Target, protein-L-isoaspartate(D-aspartate) O-methyltransferase from a bioreactor metagenome: MAELLLGAPLVKTEGLGRVLEIGTGCGYQAAVLGRIAKEVYTIERLRALHEKARDNLRPLRLTNVHLILGDGMQGYPKGAPYAAVISAAGGEKLPEQWCDQLAVGGRLVAPMAGPDGKQVLLVVDKTAVGLKQTILEAVNFVPLKSGVA

Starting minibinder: QNVIDEVADELAEILRQGSSEALGRLAEALAGRMPERQRQEMRRLARELAEAMSAEHPDQERIAFLIQQLILIILTQFLLEWLIERRRRAQQ

None of these binders has been made or tested, and all structures and binding effects are predictions.

## Variant 1: Ala27Pro

The starting design is the first reference. Its Ala27, in helix 2, grazes target Met1. With Ala27Pro, the variant is predicted to bind far less strongly. No reliable pose emerges, probably because proline disrupts the helix.

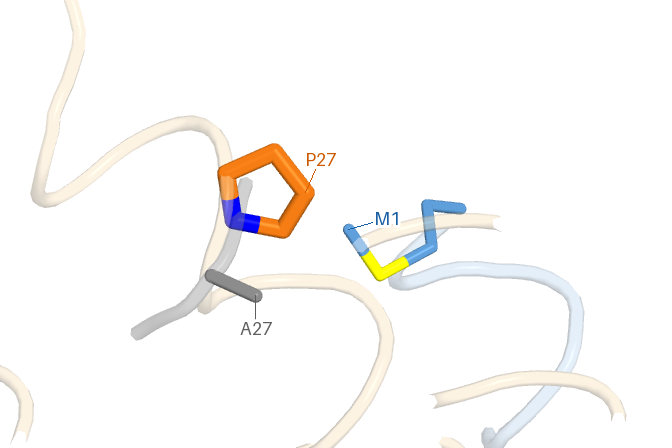
Ala27Pro overlaid on the reference pose near target Met1, with the old side chain gray, the new one orange and the target's residues blue. In every panel, a dashed line is a polar contact in that particular model; the text follows the consensus of the predictions, so the two can differ.

## Variant 2: Gln68Ser

Binder Gln68, in helix 4, rests against target Leu16. The prediction for Gln68Ser is much worse binding. The binder has no dependable placement, and serine may be too short to cover the leucine.

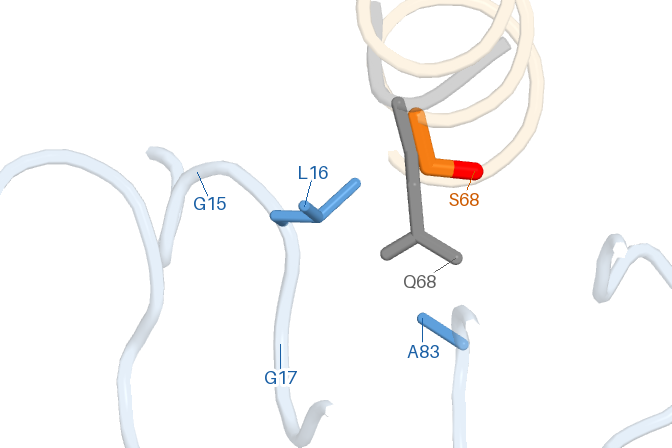
Gln68Ser overlaid on the reference pose near target Gly15, Leu16, Gly17 and Ala83.

## Variant 3: Ser19Ala + Ala46Pro

The binder's loop residue Ser19 brushes target Leu10, and Ala46 in helix 3 lies against target Met1. The variant's modelled grip is far looser, and its pose is uncertain. Proline inside a helix is the likelier culprit, though neither mutation is tried alone.

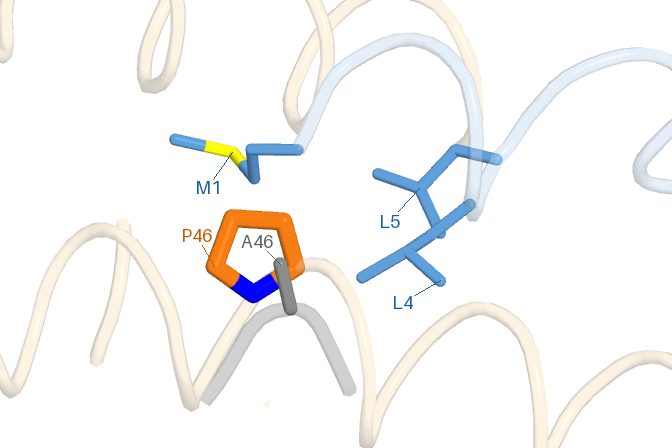
Ala46Pro overlaid on the reference pose near target Met1, Leu4 and Leu5.

## Variant 4: Ser20Asp

Binder Ser20, in helix 2, lightly touches target Leu5, Ala8 and Pro9. Ser20Asp looks like a worse binder than the reference in the model. It yields no trustworthy pose, perhaps because a charge sits poorly against this nonpolar patch.

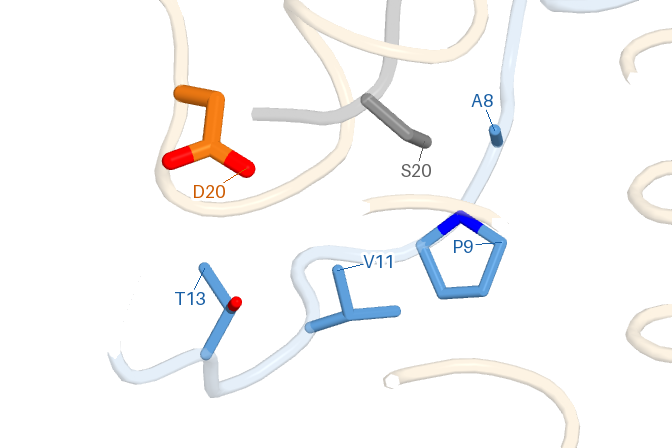
Ser20Asp overlaid on the reference pose near target Ala8, Pro9, Val11 and Thr13.

## Variant 5: Gln68Asn + Trp82Tyr

In the binder's helix 4, Gln68 meets target Leu16 and Trp82 only skims target Gln29. After Gln68Asn + Trp82Tyr, predicted affinity is higher, and this variant becomes the reference.

Asn68 keeps the Leu16 contact and, unlike serine, retains an amide. Tyr82 settles against target Tyr28 and Gln29, suggesting that the smaller ring fits better. Either mutation could account for the gain, which comes despite binder Glu41 losing its salt bridge to target Arg107.

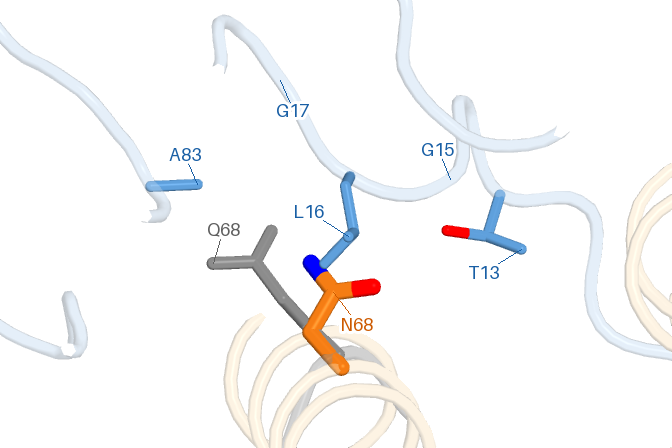
Gln68Asn near target Thr13, Gly15, Leu16, Gly17 and Ala83.

## Variant 6: Gln69Arg

Binder Gln69, in helix 4, hydrogen-bonds to the backbone of target Gly105. Introduced into the reference, Gln69Arg tightens computed binding and is carried forward.

Arg69 keeps that hydrogen bond, leans on Gly105 and forms a salt bridge with target Asp125. The new charge pair seems to outweigh repulsion from nearby target Arg107.

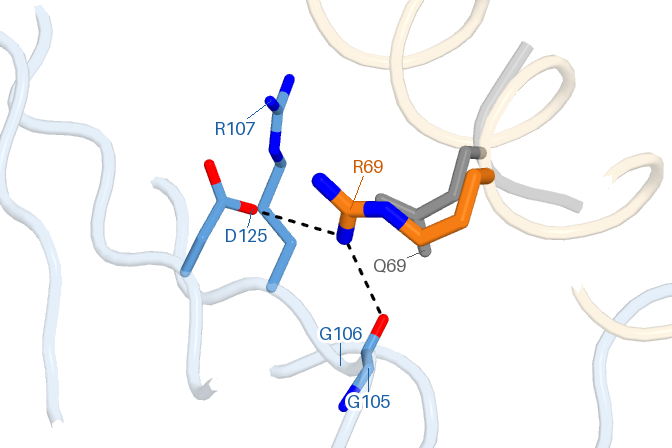
Gln69Arg near target Gly105, Gly106, Arg107 and Asp125.

## Variant 7: Leu15Arg + Ala46Glu

Binder Leu15, in helix 1, contacts target Gly15 and Ile36, while Ala46 contacts target Met1. This variant is predicted to bind less strongly than the reference.

Arg15 stays on Ile36, leaves Gly15 and hydrogen-bonds to the backbone of target Ala37. Glu46 reaches target Met1 and Leu4. Both mutations put charges against nonpolar surface, and the cost of shedding their water may exceed what the new contacts return.

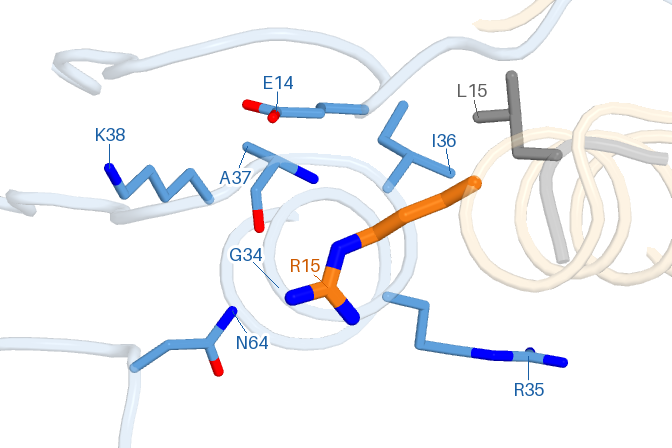
Leu15Arg near target Glu14, Arg35, Ile36, Ala37 and Lys38.

## Variant 8: Arg37Ala + Asn68Gln

Binder Arg37, in helix 3, just reaches target Thr134, and Asn68 sits on target Leu16. The prediction here is worse binding.

Ala37 makes no lasting contact, while the restored Gln68 still touches Leu16. The result fits a preference for asparagine at 68, but losing the arginine could also explain it.

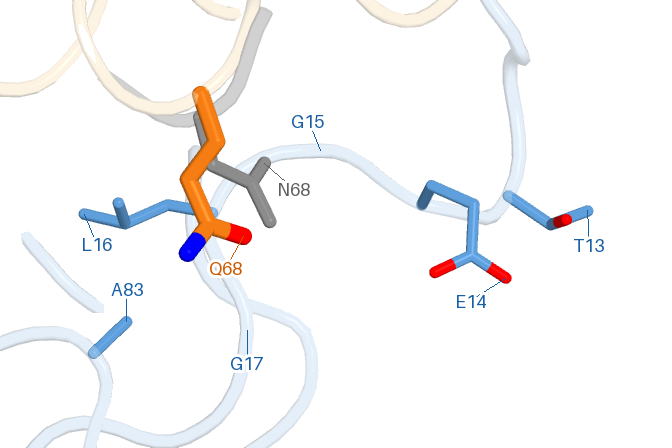
Asn68Gln near target Thr13, Glu14, Gly15, Leu16 and Ala83.

## Variant 9: Leu15Arg + Gln38Glu

Binder Leu15 lies on target Gly15 and Ile36. Gln38, in helix 3, hydrogen-bonds to target Arg107 and touches Leu136. The variant's computed grip is much looser than before.

Glu38 forms a salt bridge with Arg107, but binder Pro35 loses its contact with Leu136. Arg15 again bonds to the target's Ala37 backbone and now presses against target Arg35, where like charges may repel. The contacts do not clearly explain so large a drop.

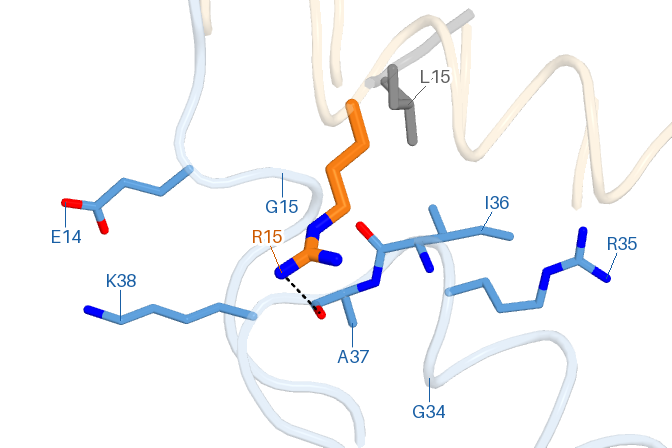
Leu15Arg near target Gly15, Arg35, Ile36, Ala37 and Lys38.

## Variant 10: Ala27Val + Pro35Arg

Binder Ala27 now rests on target Met1, and Pro35, in the loop before helix 3, rests on target Leu136. As modelled, the variant looks like a far worse binder.

Val27 keeps the Met1 contact, but binder Ala46 loses its own. Arg35 trades Leu136 for a hydrogen bond to the backbone of target Ile135. Crowding by the branched valine and loss of proline's rigidity are both plausible causes.

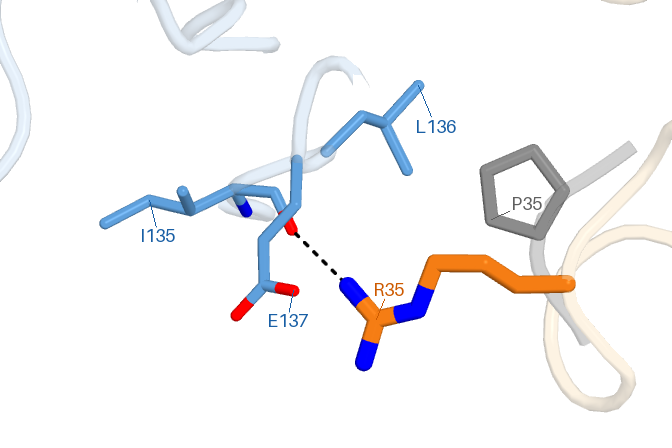
Pro35Arg near target Ile135, Leu136 and Glu137.

## Variant 11: Ser19Trp + Glu21Phe

Binder Ser19 brushes target Leu10 and Val11, and Glu21 in helix 2 lies along target Leu6. After Ser19Trp + Glu21Phe, predicted affinity is much lower. No convincing pose remains, so the bulky rings may not fit, even beside nonpolar residues.

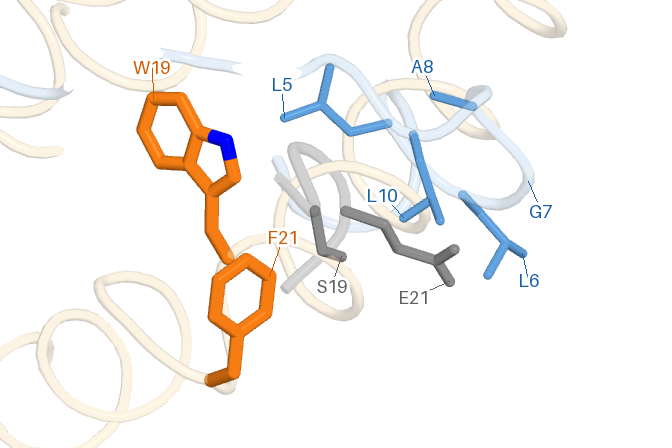
Ser19Trp + Glu21Phe overlaid on the reference pose near target Leu5, Leu6, Gly7, Ala8 and Leu10.

## Variant 12: Gly24Lys + Leu72Glu

Binder Gly24, in helix 2, grazes target Met1, Ala2 and Leu5. Leu72, in helix 4, nestles against target Leu16 and Arg107. Together, the mutations greatly loosen predicted binding and leave the pose unresolved. Lysine may lack room, and glutamate may pay more for burial beside Leu16 than Arg107 can offset.

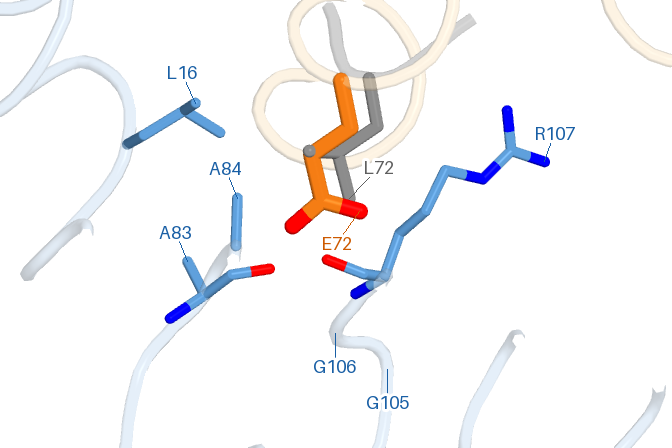
Leu72Glu overlaid on the reference pose near target Leu16, Ala83, Ala84 and Arg107.

## Variant 13: Ile4Gln + Leu79His

Binder Ile4, in helix 1, scarcely meets target Tyr28, while Leu79 in helix 4 covers target Ile86 and Val109. The variant is predicted to bind more strongly than the reference and replaces it.

Gln4 remains marginal. His79 keeps the leucine's contacts and adds hydrogen bonds to target Gln29 and the backbone of target Ser87. A ring that both packs and bonds appears to suit this partly polar site, although its effect is not isolated.

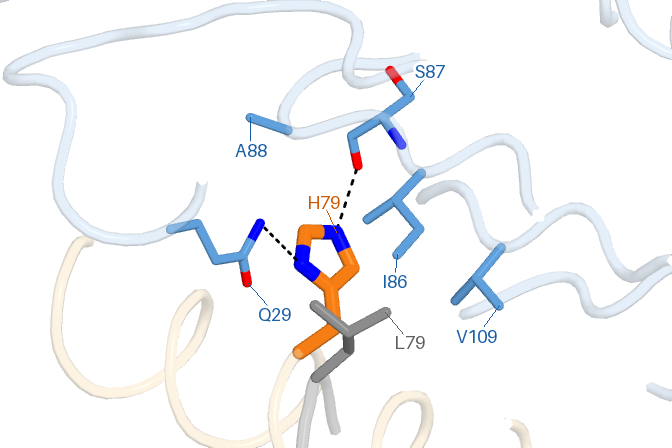
Leu79His near target Gln29, Ile86, Ser87, Ala88 and Val109.

## Variant 14: Ser20Leu + Gln38Glu

Binder Ser20 skims target Leu5, Ala8 and Pro9, and Gln38 touches target Leu136. Predicted binding comes out about the same, so the reference stays.

Leu20 packs against target Ala8 and Val11, a patch that seems to accept leucine more readily than aspartate. Glu38 pairs with target Arg107, but binder Glu41, which has regained that salt bridge in the reference, loses it.

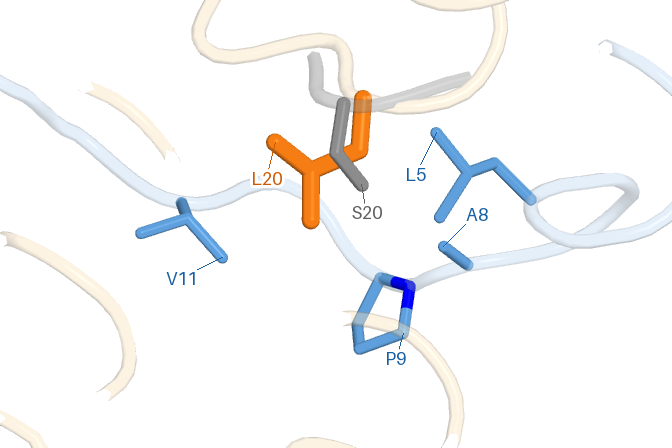
Ser20Leu near target Leu5, Ala8, Pro9 and Val11.

## Variant 15: Gln38Glu

Binder Gln38, lying against target Leu136, is now mutated alone. The variant's predicted grip is looser than the reference's.

Glu38 again takes target Arg107 at the expense of binder Glu41, so one salt bridge merely replaces another. Binder Glu21 also loses contact with target Leu5 and Gly7. By comparison, Ser20Leu probably offsets this penalty in the previous variant.

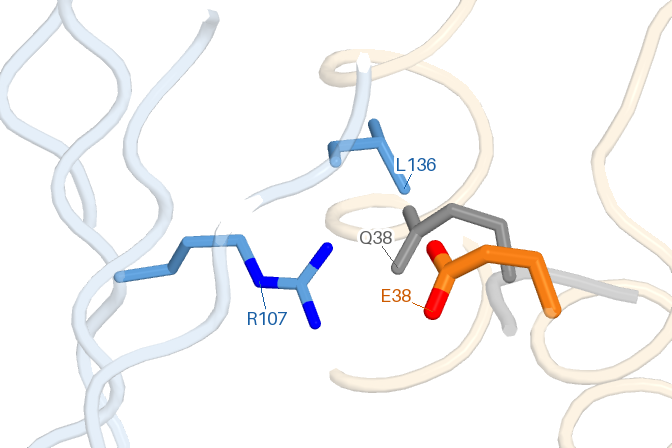
Gln38Glu near target Arg107 and Leu136.

## What the target wants

Variant 13 is the best overall. It carries Ile4Gln + Gln68Asn + Gln69Arg + Leu79His + Trp82Tyr and is predicted to bind far better than the start, with a confidently modelled interface.

Final sequence: QNVQDEVADELAEILRQGSSEALGRLAEALAGRMPERQRQEMRRLARELAEAMSAEHPDQERIAFLINRLILIILTQFHLEYLIERRRRAQQ

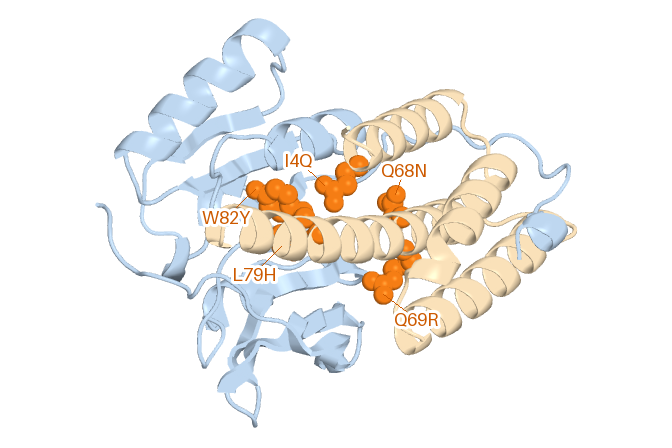
The final complex, with the target pale blue, the binder pale orange and the mutated side chains as orange spheres.

The predictions favor a binder whose helix 4 combines nonpolar packing with well-placed polar groups. Asn68, Ile71 and Leu72 cover target Leu16, Arg69 pairs with target Asp125, His79 bonds to target Gln29 and Ser87, and Tyr82 lies against target Tyr28 and Gln29. Of these choices, only Arg69 is shown to help on its own.

Elsewhere on the binder, the models favor keeping leucine at 15, alanine at 27 and 46 beside target Met1, and proline at 35 and glutamine at 38 against target Leu136. They argue against prolines within helices, serine at 68, bulky rings at 19 and 21 together, new charges on nonpolar patches, and a second acid competing for target Arg107.